Researcher: The target is a DUF2237 family protein: MLPDPAPERDDIERNVLGGPLQPCGTDPVTGFYRDGHCASGPEDLGRHTVCAVVSTEFLAAQRELGNDLTTPRPEYGFPGLRPGDRWCVVAVRWLQAYQAGAASGVVLAATNARALEVVPLEALRQHAVDVPDDVSGLE

The starting minibinder is: SKEEIKKLLRRMMVNYMQVQGLEEHAEEYKEMIIEKLEKILERYGEYLGDPEFVKVVEKFIEELKERLEEVRNQ

Modeller: All structures and binding outcomes here are computed predictions, not experimental measurements.

Researcher: What does Leu64→Ala do? This leucine, in the binder's third helix, has no lasting contact with the target.

Modeller: Computed binding goes down, so the starting design remains the template, the best design so far and the basis for each mutant. Ala64 makes no lasting contact either, so the interface doesn't explain the loss. The leucine may support the binder's own fold.

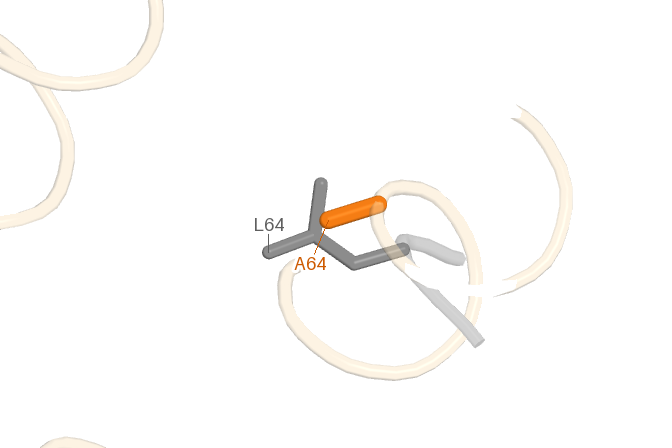
Leu64→Ala, with the old side chain gray and the new one orange; target residues, blue in close-ups, are too distant to appear here. Here and below, any dashes link polar atoms that lie close in one sampled model; the text counts only contacts that most of the models share.

Researcher: And Asn15→Phe, in the first helix? The asparagine hydrogen-bonds to the target's Arg34 and Phe32 backbone, and rests against Phe32 and His48.

Modeller: The predicted effect is strongly negative, and no reliable bound arrangement emerges. A phenyl ring cannot form those hydrogen bonds and may crowd the site.

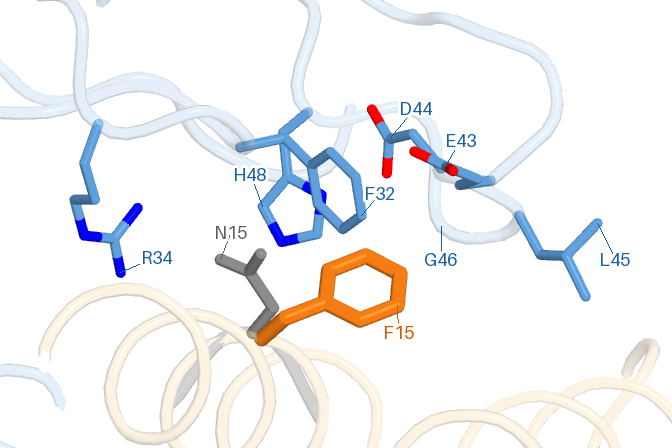
Asn15→Phe, with target residues including Phe32, Arg34 and His48.

Researcher: What about Leu22→Tyr + Phe53→His + Phe60→Ile? Leu22, in the loop after the first helix, lies against target Arg93. In the third helix, Phe53 grazes target Glu75 and Phe60 meets target Tyr76.

Modeller: This mutant comes out far behind in the prediction. Its placement on the target is uncertain, and the loss can't be assigned to any single replacement.

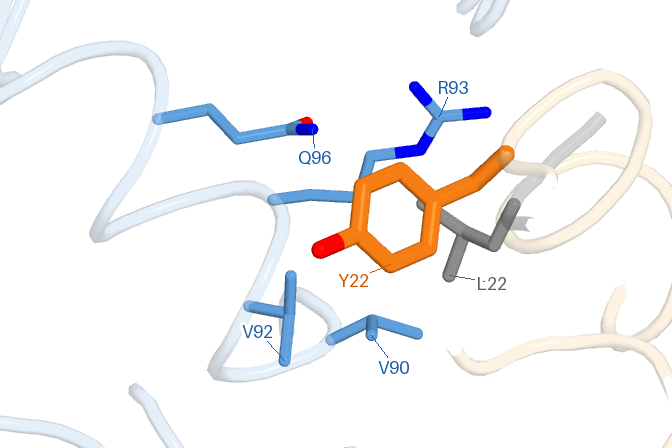
Leu22→Tyr beside target Val90, Val92, Arg93 and Gln96.

Researcher: How does Gln18→Glu + Val19→Gln + Glu28→Val fare? In the first helix, Gln18 touches and hydrogen-bonds to target Trp87, its backbone bonds to target Arg93, and Val19 touches target Val90. Glu28, in the second helix, has no regular target partner.

Modeller: It is predicted to destabilize the complex. Glu18 bonds to target His48 and Trp87 and keeps the backbone bond, Gln19 touches target Gly46 and Val90, and Val28 remains unengaged. Binder Met17 loses target Arg73. A polar amide may suit the target's Val90 less than valine does, but the replacements aren't separated here.

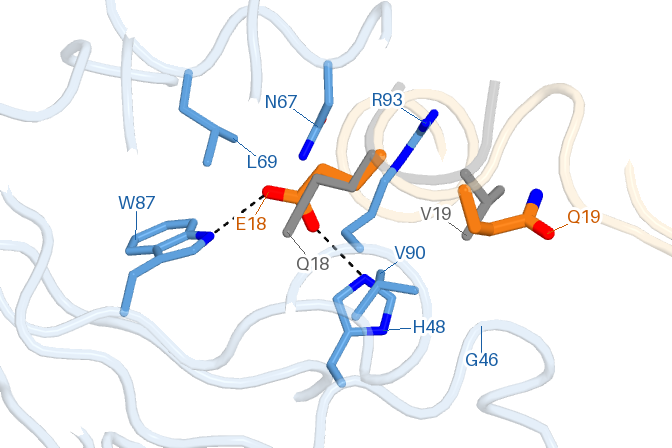
Gln18→Glu + Val19→Gln near target His48, Trp87, Val90 and Arg93.

Researcher: Take Arg10→Met + Asn15→Ile + Met32→Ile. Besides Asn15 and its hydrogen bonds, this involves first-helix Arg10, against target Tyr76, and second-helix Met32, against target Leu45.

Modeller: Computed binding goes down sharply, leaving no trustworthy contacts to read. Isoleucine's side chain cannot hydrogen-bond, so position 15 is a plausible cause, though the others may contribute.

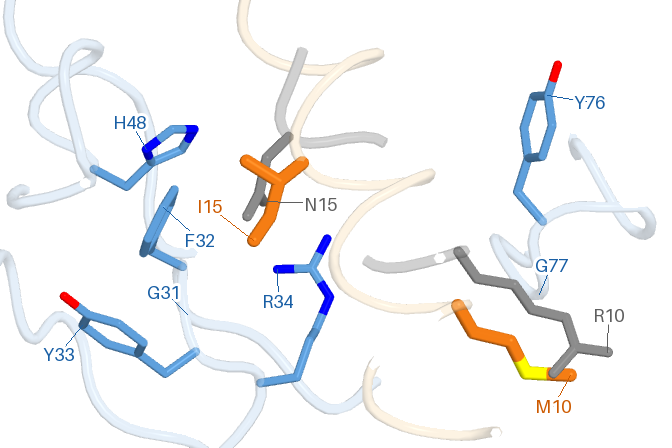
Arg10→Met + Asn15→Ile with target Phe32, Arg34, His48 and Tyr76.

Researcher: What happens with Met17→Tyr + Leu22→Asp + Val56→Thr? First-helix Met17 touches target Arg73 and Tyr76, Leu22 touches target Arg93, and third-helix Val56 touches target Glu75 and Tyr76.

Modeller: The combination is predicted to destabilize the complex severely, and the binder can't be placed with confidence. Each replacement makes a nonpolar contact residue more polar, which may collectively weaken the packing.

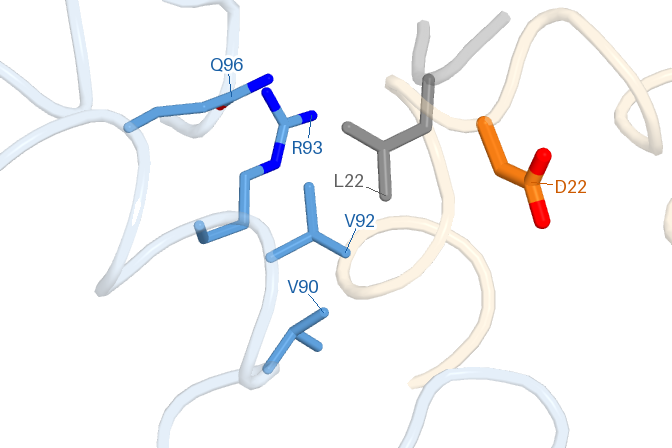
Leu22→Asp, with the mutant overlaid on the template's pose, near target Val90, Val92, Arg93 and Gln96.

Researcher: And Met32→Lys alone, where the methionine lies against target Leu45?

Modeller: Computed binding is essentially unchanged, and the template stays. Lys32 also touches that leucine, probably because the hydrocarbon stretch of lysine can stand in for methionine.

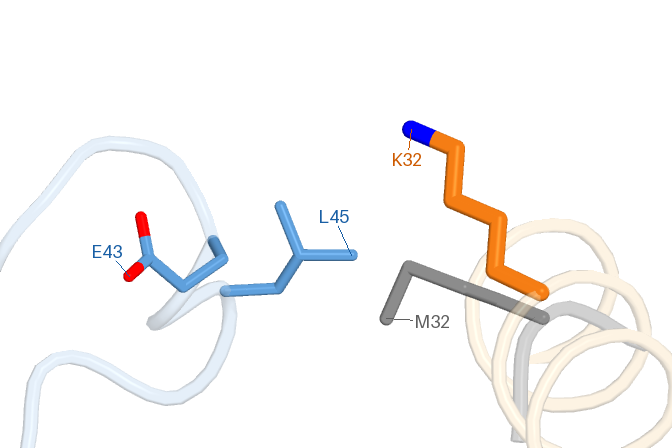
Met32→Lys beside target Glu43 and Leu45.

Researcher: What of Arg11→His + Asn15→Ser + Val56→Ile? First-helix Arg11 lies against target Tyr33 and Arg34 and bonds to the Tyr33 backbone. Asn15 and Val56 have the partners already described.

Modeller: The predicted effect is negative and large, with no dependable bound structure. Serine may be too short to reach the asparagine's partners, though this mutant doesn't isolate it.

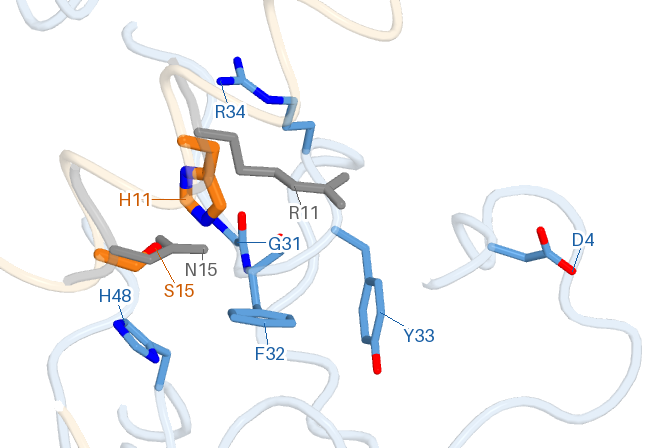
Arg11→His + Asn15→Ser with target Phe32, Tyr33, Arg34 and His48.

Researcher: How about Asn15→Gln, at the residue bonded to the target's Phe32 backbone and Arg34?

Modeller: It comes out far behind in the prediction, and its position on the target is unresolved. Glutamine carries the same amide one carbon farther out, so the site seems to require a particular reach as well as polarity.

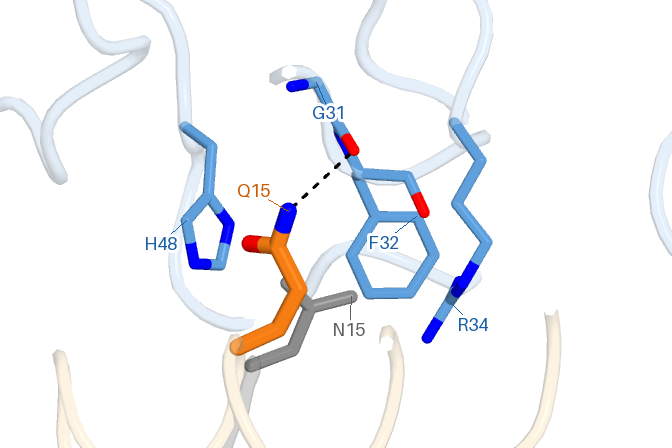
Asn15→Gln among target Gly31, Phe32, Arg34 and His48.

Researcher: What does Gly21→Asn do? This loop glycine has no consistent target contact.

Modeller: Computed binding goes up, and this mutant becomes the template. Asn21 hydrogen-bonds to the backbone of target Gly66, plausibly anchoring the loop. Nearby, binder Gln18 trades packing against target Trp87 for Val90, and binder Gln20 loses its backbone bond to target Arg93.

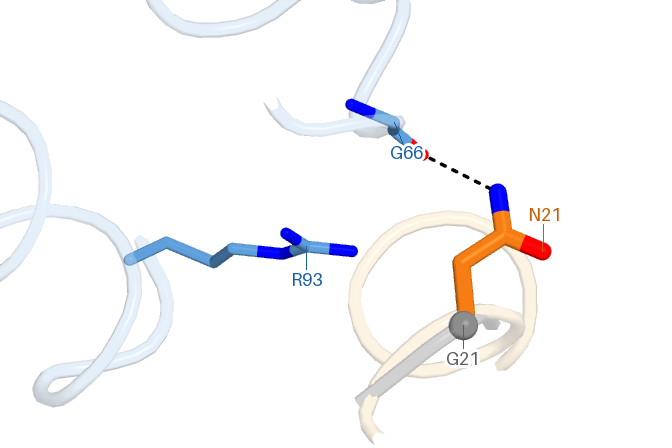
Gly21→Asn with target Gly66 and Arg93.

Researcher: On that template, what about Asn15→Ser? Asn15 has its earlier contacts plus a bond from its backbone to target His48.

Modeller: Serine is predicted to destabilize the complex greatly, and no convincing placement results. This replacement is therefore damaging by itself, probably because a short hydroxyl side chain can't bridge the partners that the amide does.

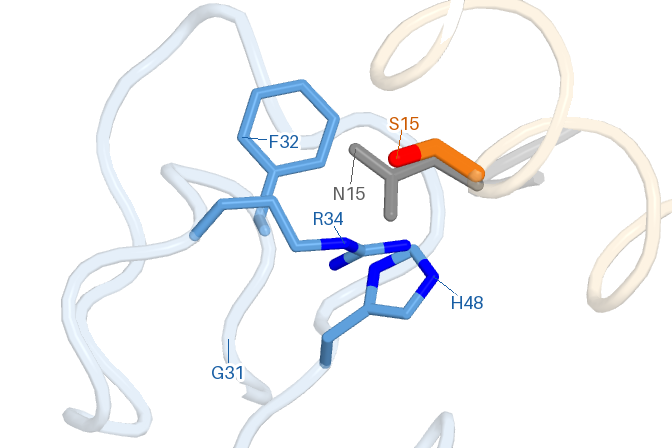
Asn15→Ser among target Gly31, Phe32, Arg34 and His48.

Researcher: And Gln18→Glu alone? Gln18 now bonds to the target's His48 and Val90 backbone, touches its Asn67, Leu69 and Val90, and uses its own backbone to bond to target Arg93.

Modeller: The predicted effect is positive, so Glu18 joins Asn21 in the template. It hydrogen-bonds to target His48 and Trp87, touches Leu69 and keeps the Arg93 bond, while binder Asn15 loses its backbone bond to His48. A carboxylate likely suits the ring NH donors of histidine and tryptophan. The earlier loss with Glu18 may thus reflect its companion replacements or the different template.

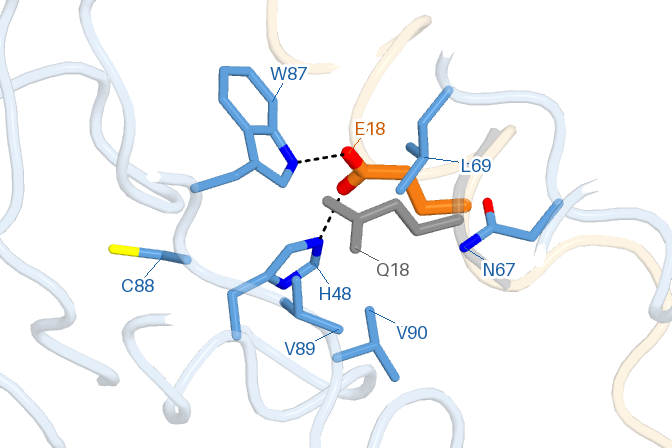
Gln18→Glu with target His48, Leu69, Trp87 and Val90.

Researcher: Consider Gln20→Met + Lys30→Leu + Met32→Glu. Loop residue Gln20 only brushes target Arg93, second-helix Lys30 has no persistent target contact, and Met32 meets target Leu45.

Modeller: This comes out ahead in the prediction, and all three enter the template. Met20 and Leu30 have no regular target partners, while Glu32 still touches Leu45. Binder Met17 shifts from target Tyr76 to Phe78, Asn21 settles against target Gly66, and binder Tyr29 loosens from Leu45. These shifts don't clearly explain the gain or single out a replacement.

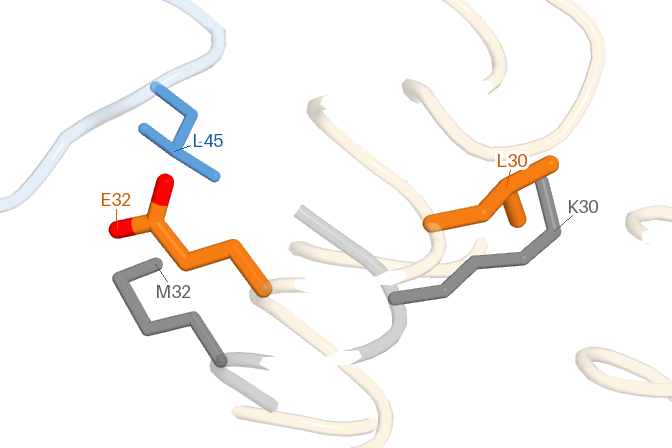
Lys30→Leu + Met32→Glu with target Leu45.

Researcher: What about Asn15→Tyr? The asparagine still bonds to the target's Phe32 backbone and Arg34, and touches His48.

Modeller: Computed binding goes down steeply. Tyr15 bonds to the backbones of target Gly31 and Phe32 and touches those residues, Asp44 and His48, but the Arg34 bond is gone. Broader contact apparently can't replace the asparagine's fit.

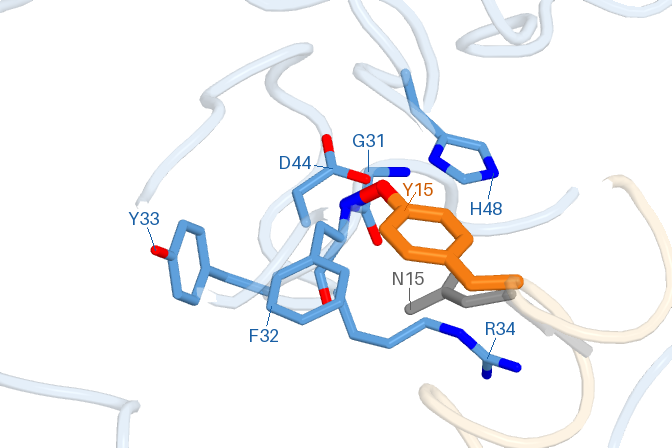
Asn15→Tyr with target Gly31, Phe32, Arg34, Asp44 and His48.

Researcher: And Phe60→Asn, where the ring rests against target Tyr76?

Modeller: The predicted effect is negative. Asn60 touches Tyr76 and hydrogen-bonds to it, and binder Tyr29 regains its packing against target Leu45. The new bond probably doesn't repay the loss of a large nonpolar ring.

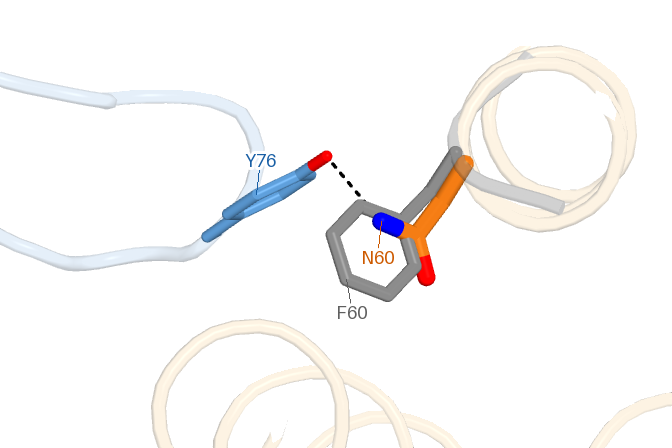
Phe60→Asn beside target Tyr76.

Researcher: How does Arg11→Glu + Tyr29→Arg + Phe60→Tyr do? Arg11 lies against target Tyr33 and Arg34, second-helix Tyr29 skims target Leu45, and Phe60 meets target Tyr76.

Modeller: In the prediction it comes out far behind. Glu11 keeps the Arg34 contact but loses Tyr33, while Arg29 touches Leu45 and Tyr60 stays against Tyr76. Losing Tyr33 or rearranging the charges could matter, but their shares are unknown.

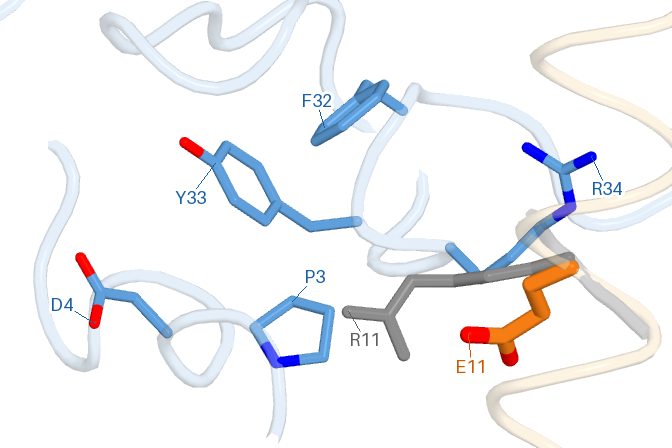
Arg11→Glu near target Asp4, Phe32, Tyr33 and Arg34.

Researcher: What about Asn21→Trp + Leu22→Asn + Glu32→Ile? Asn21 bonds to target Gly66, Leu22 lies against target Val92 and Arg93, and Glu32 touches target Leu45.

Modeller: Together they are predicted to destabilize the complex markedly. Neither Trp21 nor Asn22 holds a target contact, though Ile32 keeps Leu45. Binder Met20 now meets Val92 and Arg93, the Asn15 backbone bonds to target His48, and Val19 loses target Val90. Losing the loop's original anchors is a likely contributor.

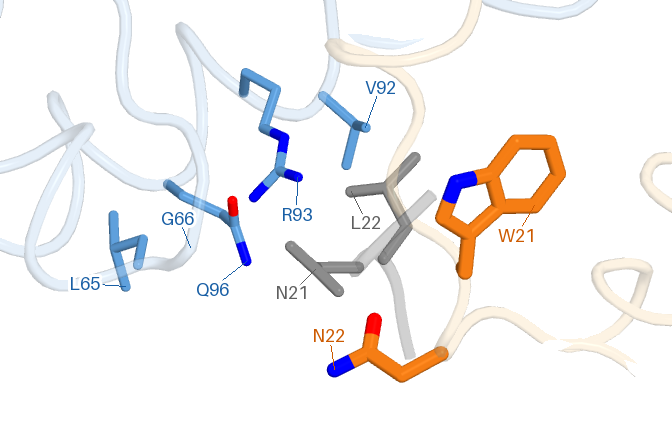
Asn21→Trp + Leu22→Asn with target Gly66, Val92 and Arg93.

Researcher: And Val14→Leu + Glu18→Leu + Phe53→Ile? First-helix Val14 touches target Tyr76 and Phe78, Glu18 bonds to target His48 and Trp87, and Phe53 grazes target Glu75.

Modeller: Computed binding goes down a long way. Leu18 retains only the backbone bond to target Arg93, Leu14 touches target Arg34 and Phe78, and Ile53 has no stable target contact. Other contacts rearrange, with binder Glu32 losing target Leu45 and Val56 losing target Tyr76. The missing carboxylate bonds probably matter, though that replacement isn't isolated.

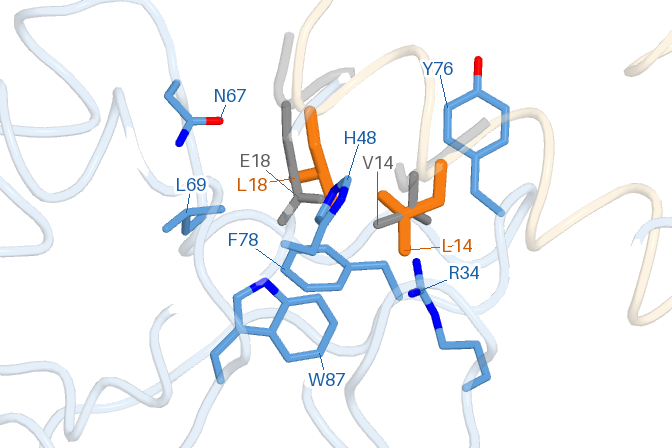
Val14→Leu + Glu18→Leu with target Arg34, His48, Tyr76, Phe78 and Trp87.

Researcher: Which design is best overall?

Modeller: The one carrying Gln18→Glu + Gln20→Met + Gly21→Asn + Lys30→Leu + Met32→Glu, which comes out far ahead of the start in the prediction and has a confidently modelled interface: SKEEIKKLLRRMMVNYMEVMNLEEHAEEYLEEIIEKLEKILERYGEYLGDPEFVKVVEKFIEELKERLEEVRNQ

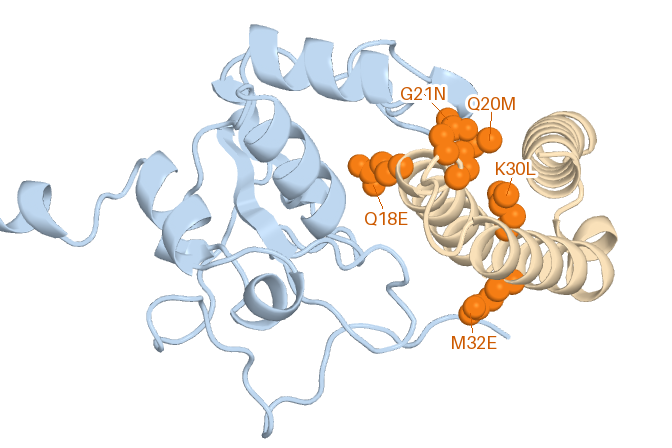
The final complex, with the target pale blue, the binder pale orange and the side chains that differ from the start as orange spheres.

Researcher: What does this target want from a binder?

Modeller: The predictions favor precisely placed polar groups on the first helix and the following loop. Binder Asn15 bridges the target's Phe32 backbone and Arg34, Glu18 accepts hydrogen bonds from target His48 and Trp87, and Asn21 reaches the target's Gly66 backbone.

Around these, the favored design packs mostly nonpolar side chains. Binder Met13, Val14, Met17, Val56 and Phe60, along with Arg10, cover the target's Tyr76 and Phe78 patch. Arg11 lies against target Tyr33 and Arg34, Val19 against target Val90, and Leu22 against target Val92 and Arg93. Binder position 32 looks more permissive, since methionine, lysine and glutamate all touch target Leu45.

The predictions argue against replacing Asn15, even with glutamine or serine, swapping Phe60 for a small polar residue, or trimming Leu64 to alanine despite its distance from the target. Less certainly, because the evidence comes from combined replacements, they also favor keeping leucine at position 22 and avoiding hydrophobic side chains at 18 and 21.